# Interface edits in a minibinder against a TlpA family disulfide reductase

The starting design is a 65-residue minibinder that rests two helices and a loop against its target, a TlpA family protein disulfide reductase from Flavobacteriales. All structures and binding effects described here are computed, and none is measured experimentally.

Target sequence: MIQTKLIISVFLSSLLTLSCSTNENKKANNPKDSETEVTSFERNPKDIVTVDDVKLEVYDFENFEPFTKQMDNKIHIINFWATWCIPCVKELPYFEQLSEKYPTVEILLVSMDFSTKIESDLIPFIQKNKLKSEVIMLHEPDGNSWIPKIDPNWSGAIPATIIYKNEKVKFYEQSFTFEELETEYLKFTK

Starting binder sequence: QLDYTKNLLALQYRQSKESSENGLEEEKEKFVELMEEFDGSDESYKKLEDLNAEIQKAIAEKAKQ

Backbone model:
């Protein structure tokens, strides 16, 4: 049958009309060291919300879980927090201070803020407080499906923190002072 | 009022777990739907408290049988 659908196949050559294709040589101009941390796995967020220069990735648990299991010989700190959690907010500067003192630590701040309040509450908080550590959101409405997988004794209360390096893992249902946080971090440096 | 600043996620977890363990599938689905819309308003919190009370009552009624 004379299906002329082949004519709707876009010419990839239309890309060549730019002639400025030499600028494509800088293909890796995004990433890097300031915005999204490099991970040992391919990221698969279910949503990305961008306001100004803030780019917030939103994950379900299935696609969040690999953040907790990187076998990359780095020390990872994963902190569960929210803007409405007063003790969480009070400890955030200590994670920033730790990252400044030990630049090789990988810190991930996992927001438990409401998915309906990303633009009104979460992103403005990140901007106002000038958070430098990477922030993502975990949105998994059924806590029973995932909270025990983080730690079987976790009540679900925040702040809560995972510190891990390869297979060595410790979970903390507590807030930290800087001294407490540094003490636990140093146990992972050997 | 309940202290939201520390315990909201724990309350959400406990309600989901109790509904599942007691075969309260309709209440579990109501809970999931509520969490999709939850916005931290007094109205949202009241709906969560009301649902928790409903779940606890249903659990208590089953325990009497």
């Amino acid at each position: 049958m004379i299906q002329t659908k082949l004519i709707i196949s876009v010419f990839l050559s239309s890309l060549l009309t730019l002639s400025c294709s030499t600028n494509e040589n800088k293909k890796a101009n995004n990433p890097k060291d300031s915005e999204t941390e490099v991970t040992s796995f391919e990221r698969n967020p279910k949503d990305i919300v961008t306001v100004d220069d803030v780019k917030l990735e939103v994950y379900d648990f299935e696609n969040f879980e690999p953040f907790t299991k990187q076998m990359d010989n780095k020390i990872h700190i994963i902190n569960f927090w929210a803007t409405w959690c007063i003790p969480c907010v009070k400890e955030l500067p200590y994670f920033e201070q730790l990252s400044e003192k030990y630049p090789t630590v990988e810190i991930l701040l996992v927001s438990m803020d409401f998915s309906t309040k990303i633009e009104s509450d979460l992103i403005p908080f990140i901007q106002k407080n000038k958070l430098k550590s990477e922030v993502i959101m975990l949105h998994e409405p059924d806590g029973n499906s995932w909270i025990p997988k983080i730690d079987p004794n976790w009540s679900g209360a925040i702040p809560a923190t995972i510190i891990y390096k390869n297979e060595k893992v410790k979970f903390y249902e507590q807030s930290f002072t800087f001294e407490e946080l540094e003490t636990e971090y140093l146990k992972f440096t050997k | 009022q309940l202290d939201y600043t520390k315990n909201l996620l724990a309350l959400q977890y406990r309600q989901s777990k109790e509904s599942s363990e007691n075969g309260l599938e309709e209440e579990k689905e109501k809970f999931v739907e509520l969490m999709e819309e939850f916005d931290g308003s007094d109205e949202s919190y009241k709906k969560l408290e009301d649902l928790n009370a409903e779940i606890q009552k249903a659990i208590a009624e089953k325990a009497k049988q």

On binder helix 1, Leu8 lies against target Trp84 and Phe114, while Leu9 nestles among target Met112, Trp146, Ile147, Trp154 and Gly156. Binder Ala10 meets target Gly156 and Ala157, with a main-chain hydrogen bond to Gly156. Binder Tyr13 covers target Gly143, Asn144, Ile147, Pro148 and Ser155, and binder Ser16 hydrogen-bonds to target Asp142.

On binder helix 2, Lys28 forms a salt bridge with target Asp142. Met35 and Glu36 of this helix lean on target Pro141, and Glu36 also hydrogen-bonds to target His139. In the following loop, binder Phe38 rests on target Phe114 and makes a backbone hydrogen bond with target Thr116.

## Gln12Asn

The predicted effect of Gln12Asn on binding is strongly positive. Gln12, on helix 1, has no stable contact with the target, whereas Asn12 hydrogen-bonds to the backbone of target Pro141 and Gly143. Both side chains end in an amide, so the likely advantage is geometric: one methylene fewer places that group where the target loop can pair with it. The edit is carried forward.

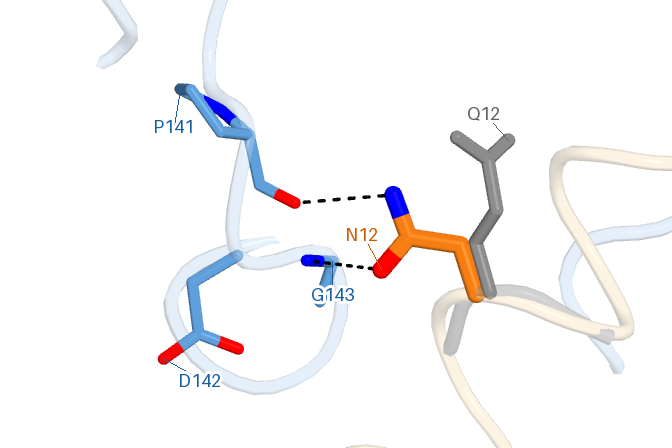
Gln12Asn is shown with the old side chain in gray, the new one in orange, and target Pro141, Asp142 and Gly143 in blue. Each close-up shows one of several predicted models, with close polar atoms joined by dashes; the text counts only contacts that most of the models share.

## Phe38Tyr

Following Phe38Tyr, the complex shows severely impaired predicted binding relative to the best design so far. Phe38 holds the binder loop against target Phe114 and Thr116, but the mutant cannot be placed reliably on the target. The added hydroxyl may lack room or a polar partner, although no dependable structure is available to check this. Phe38 stays.

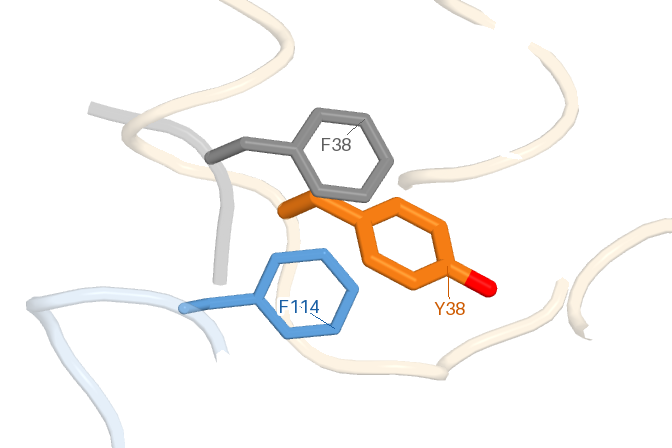
Phe38Tyr is shown beside target Phe114.

## Leu8Gly

Taken on its own, Leu8Gly appears to disfavor binding strongly in the model. Leucine spans target Trp84 and Phe114, while glycine only grazes Trp84. Binder Met35 and Phe38 gain contact with target Phe114 and Trp84, respectively, but binder Leu9, Lys17 and Val32 lose their respective contacts with target Trp146, Asn144 and Asp142. Reduced hydrophobic cover on the aromatic rings probably contributes, and glycine may also loosen helix 1. The edit is dropped.

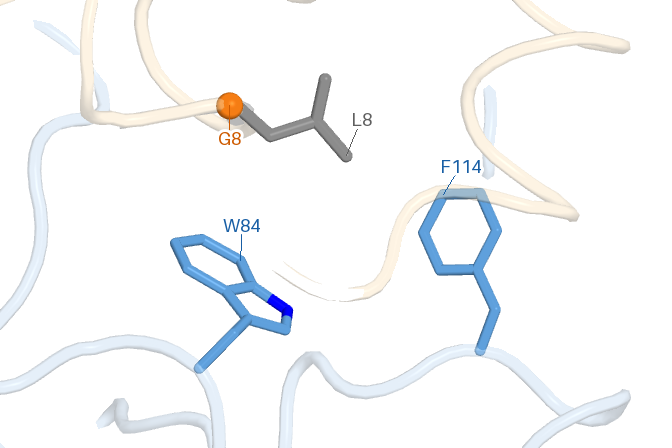
Leu8Gly is shown with target Trp84 and Phe114.

## Glu36Asp

If Glu36Asp is applied to the binder, binding is expected to go up. Like glutamate, aspartate at this helix 2 position hydrogen-bonds to target His139 and lies against Pro141. Meanwhile, binder Asn7 loses its contact with target Ala157 and its hydrogen bond to the target Ile158 backbone. These contacts do not explain the gain, though a shorter side chain may cost less to immobilize. Asp36 joins Asn12 in the best design so far.

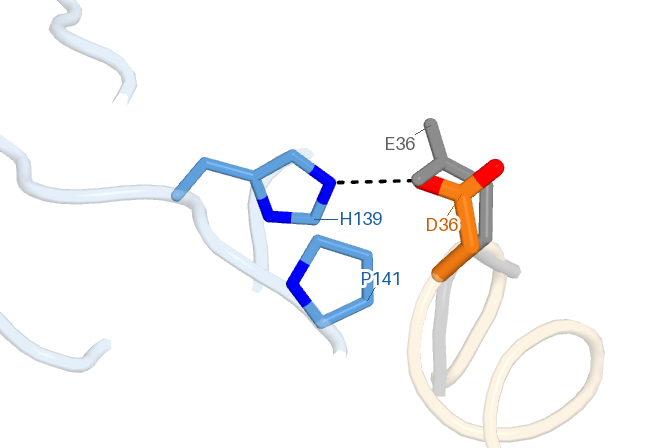
Glu36Asp is shown with target His139 and Pro141.

## Gly40Glu

The expected effect of Gly40Glu on affinity is highly detrimental. Gly40 sits in the binder loop, just brushing target Phe114, and the mutant has no well-defined placement on the target. The loop may need the conformational freedom of glycine, or a carboxylate may be poorly suited to this aromatic neighborhood. Gly40 is retained.

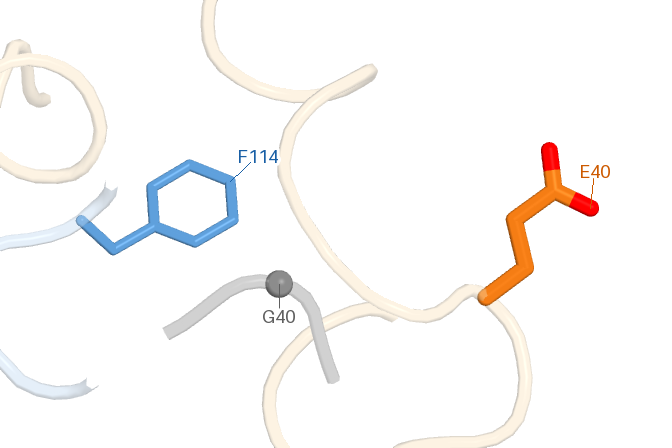
Gly40Glu is shown near target Phe114, with the mutant superimposed on the earlier design's pose.

## Ala10Leu/Asp36Gln

The computed effect of Ala10Leu/Asp36Gln on binding is strongly negative. Leu10 preserves alanine's interactions with target Gly156 and Ala157 and also reaches Ser155, while binder Ser16 gains contact with target Asn144. Gln36 remains against target Pro141 but gives up the hydrogen bond to His139. That loss, or extra bulk close to the target backbone at binder position 10, could be responsible, but the effects cannot be separated. Neither edit is kept.

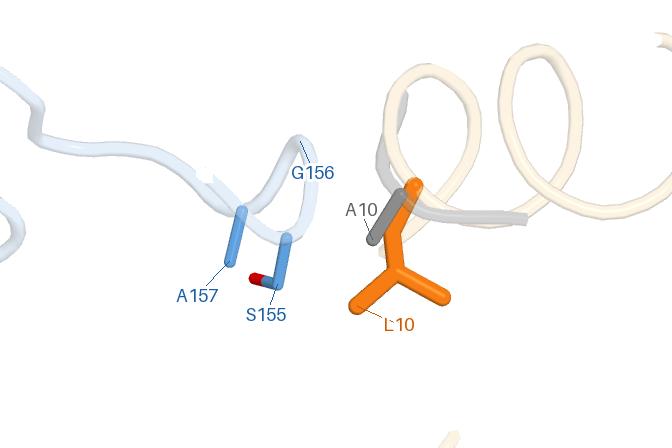
Ala10Leu is shown with target Ser155, Gly156 and Ala157.

## Asn22Tyr

Following Asn22Tyr, the modelled complex shows impaired binding. Neither residue at this helix 1 position engages the target consistently. Elsewhere, binder Ser16 picks up target Asn144 and binder Met35 loses target Pro141. The effect may be indirect, since there is no local contact to explain it. Asn22 stays.

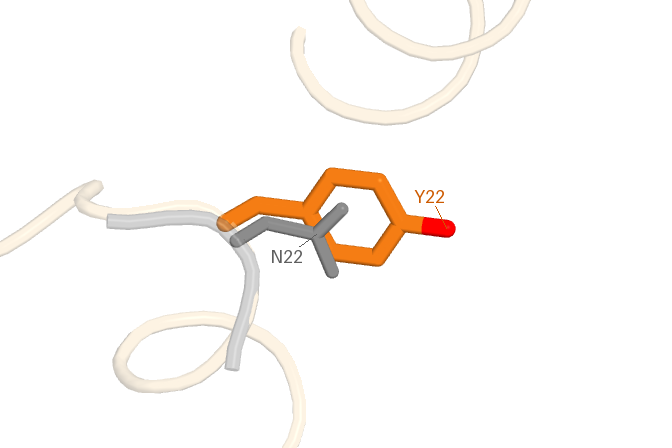
Asn22Tyr is shown with no target residue near enough to be drawn.

## Val32Lys/Glu37His

Taken as a pair, Val32Lys/Glu37His is predicted to disfavor binding. On helix 2, Val32 contacts target Pro141 and Asp142, whereas Lys32 keeps only Pro141 and, despite its positive charge, forms no salt bridge with Asp142. Binder residue 37 skims target Thr116 before and after, and binder Ser16 gains target Asn144. Poorer packing at position 32 is plausible, but His37 or the shift in net charge may also matter. The pair is dropped.

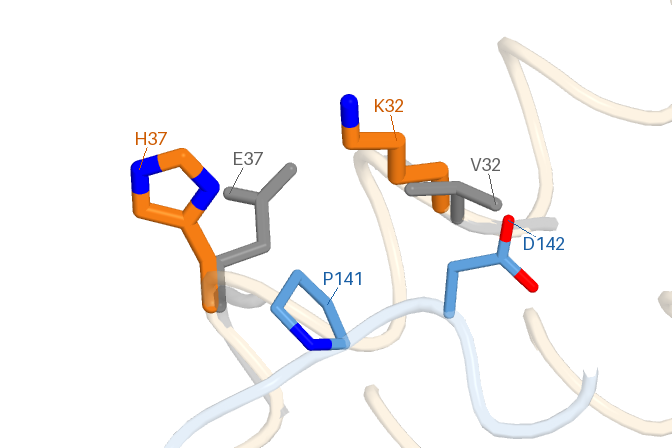
Val32Lys/Glu37His is shown with target Pro141 and Asp142.

## Tyr13Ala/Phe38Tyr

If Tyr13Ala/Phe38Tyr is applied, predicted binding goes down sharply. No reliable bound arrangement emerges. Alanine lacks the ring that Tyr13 lays across target Asn144, Ile147, Pro148 and Ser155, which could be costly. However, Phe38Tyr, beside target Phe114, is already very damaging alone, so the share due to Tyr13Ala is unknown. Both edits are discarded.

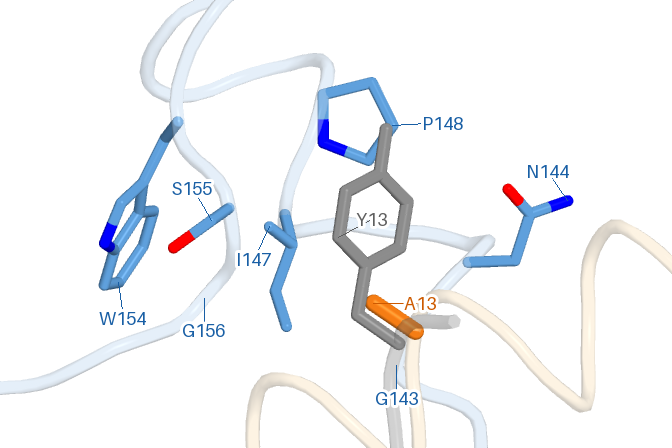
Tyr13Ala is shown with target Gly143, Asn144, Ile147, Pro148, Trp154, Ser155 and Gly156.

## Ala10Ile/Val32Asn

For affinity, Ala10Ile/Val32Asn is predicted to be highly detrimental. Ala10 normally fits against target Gly156 and Ala157, and Val32 against target Pro141 and Asp142, but the mutant's position is too uncertain to assign contacts. Branched isoleucine may crowd the target backbone, and polar asparagine may suit the proline ring less well. Both mutants that enlarge Ala10 fare badly, although each carries a second edit. The best design so far is unchanged.

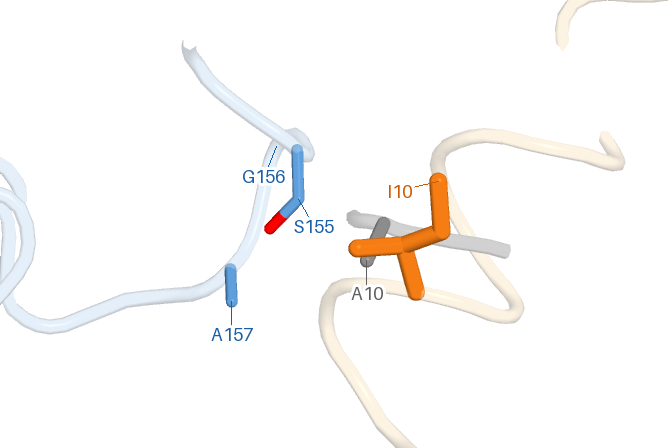
Ala10Ile is shown with target Ser155, Gly156 and Ala157.

## Leu8His/Val32Ile

The modelled effect of Leu8His/Val32Ile on binding is strongly negative. His8 still meets target Trp84 and Phe114, and Ile32 still meets target Pro141 and Asp142, while binder Lys17 loses target Asn144. So small a change in contacts hardly explains the drop. The more polar histidine may be a poorer partner for the aromatic patch, but a cost from Ile32 cannot be excluded. Neither edit is retained.

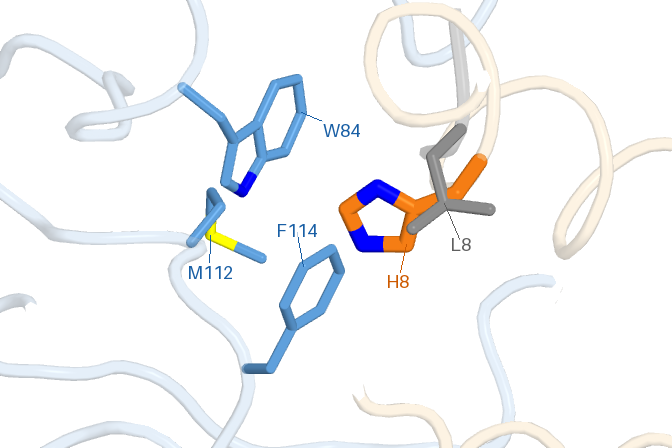
Leu8His is shown with target Trp84, Met112 and Phe114.

## Ser16Thr/Ser20Thr

Following Ser16Thr/Ser20Thr, the complex shows improved predicted binding. On helix 1, Ser16 hydrogen-bonds to target Asp142. Thr16 instead sits against target Asp142 and Asn144 and hydrogen-bonds to the Asn144 backbone. Binder residue 20 remains at the fringe of target Asn144. Threonine's added methyl offers packing surface while preserving a hydroxyl, which may help at position 16, although neither edit is tested alone. Both are carried forward.

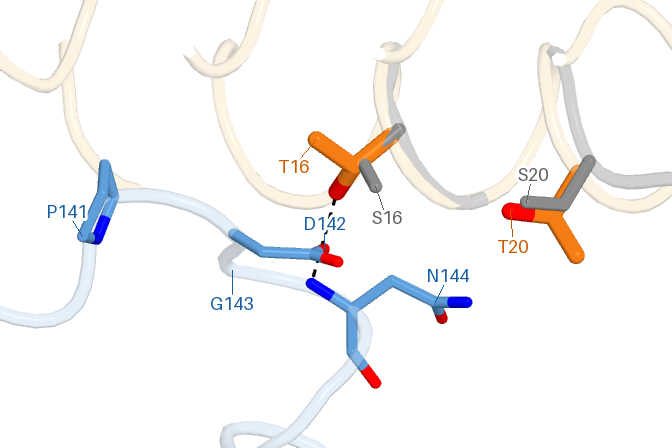
Ser16Thr/Ser20Thr is shown with target Pro141, Asp142, Gly143 and Asn144.

## Leu8Met/Gly40Glu

Taken together, the edits in Leu8Met/Gly40Glu appear to disfavor computed binding strongly. Leu8 lies on target Trp84 and Phe114, with Gly40 at the edge of the latter, but the mutant yields no trustworthy complex. Gly40Glu alone behaves similarly in an earlier design, so this result says little about methionine. The pair is dropped.

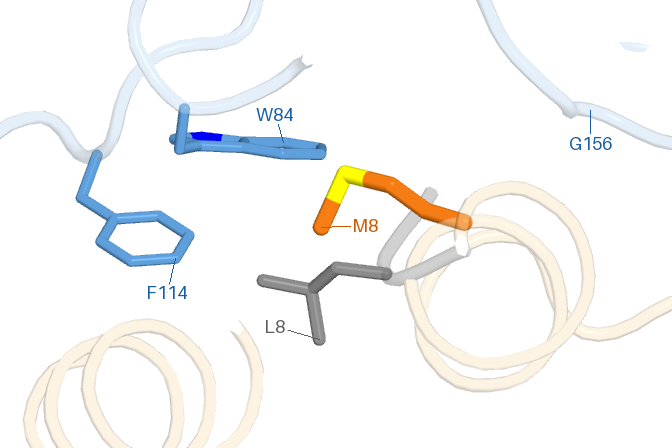
Leu8Met is shown with target Trp84, Phe114 and Gly156.

## Met35Leu

If Met35Leu is applied to the binder, binding is expected to go down. Met35 extends from helix 2 onto target Pro141, which Leu35 scarcely reaches. The longer, unbranched methionine probably bridges the distance to the proline ring more easily. Met35 stays.

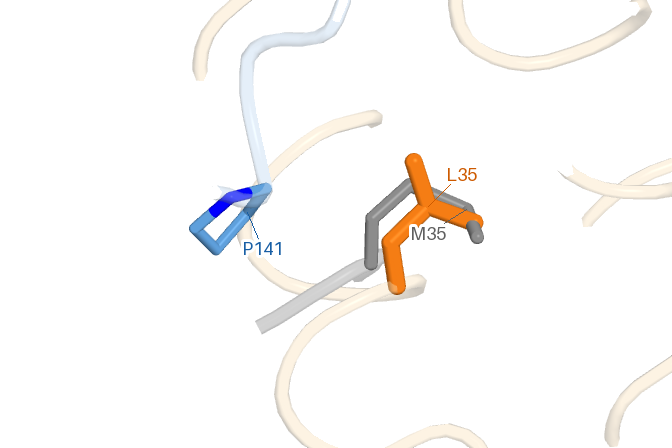
Met35Leu is shown beside target Pro141.

## Leu8Met

The predicted effect of Leu8Met on affinity is detrimental. Methionine keeps leucine's contacts with target Trp84 and Phe114. Binder Asn7 gains target Ala157, while binder Met35 loses target Pro141. Hydrophobicity alone seems insufficient at position 8, where the branched, less flexible leucine may fit the rings better. The edit is not kept.

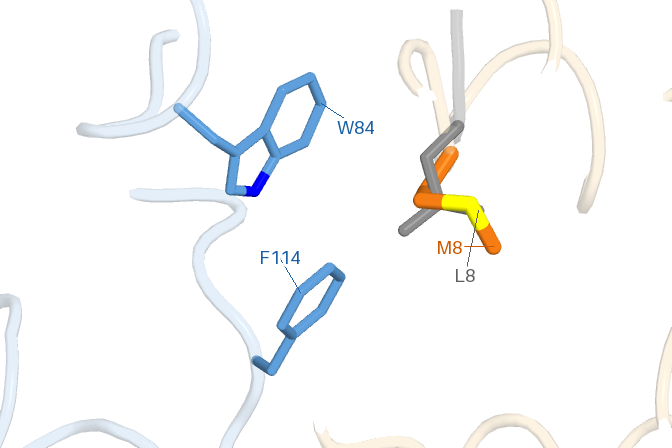
Leu8Met is shown with target Trp84 and Phe114.

## Gln12Asn/Ser16Thr/Ser20Thr/Glu36Asp

The best design overall carries Gln12Asn/Ser16Thr/Ser20Thr/Glu36Asp. It is predicted to bind far better than the starting design, and its interface is modelled with confidence.

Final binder sequence: QLDYTKNLLALNYRQTKESTENGLEEEKEKFVELMDEFDGSDESYKKLEDLNAEIQKAIAEKAKQ

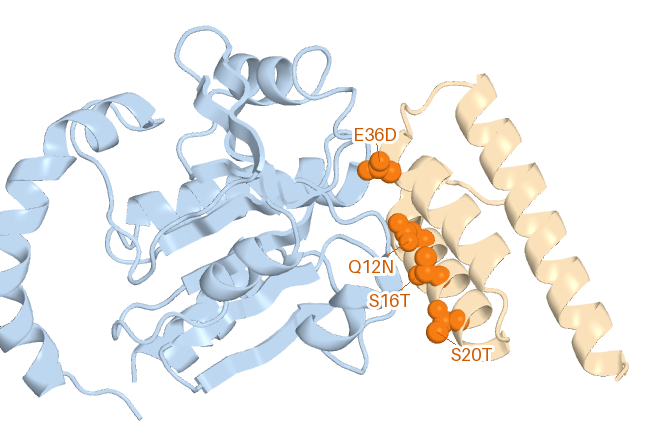
The final complex is shown with the target in pale blue, the binder in pale orange, and side chains that differ from the start as orange spheres.

The predictions favor a binder that covers the target's nonpolar surface with closely fitting side chains. Binder Leu8 and Phe38 serve the aromatic patch of target Trp84 and Phe114, Leu9 fills the site around target Trp146 and Ile147, and Tyr13 lies across target Ile147 and Pro148. A small residue seems preferable at binder position 10, beside target Gly156, though that evidence comes from paired edits.

Along the target stretch from His139 to Asn144, the predictions favor short polar side chains on the binder: Asn12 and Thr16 for backbone hydrogen bonds, and Asp36 for target His139. Binder Lys28 pairs with target Asp142, Lys17 rests on target Asn144, and Val32 and Met35 cover target Pro141.

The predictions argue against glycine or methionine at binder position 8, leucine at 35, a ring hydroxyl at 38, glutamate at 40 and, away from the interface, tyrosine at 22. Larger residues at 10, histidine at 8, alanine at 13 and replacements for Val32 also warrant caution, although their costs are seen only in combination with other edits.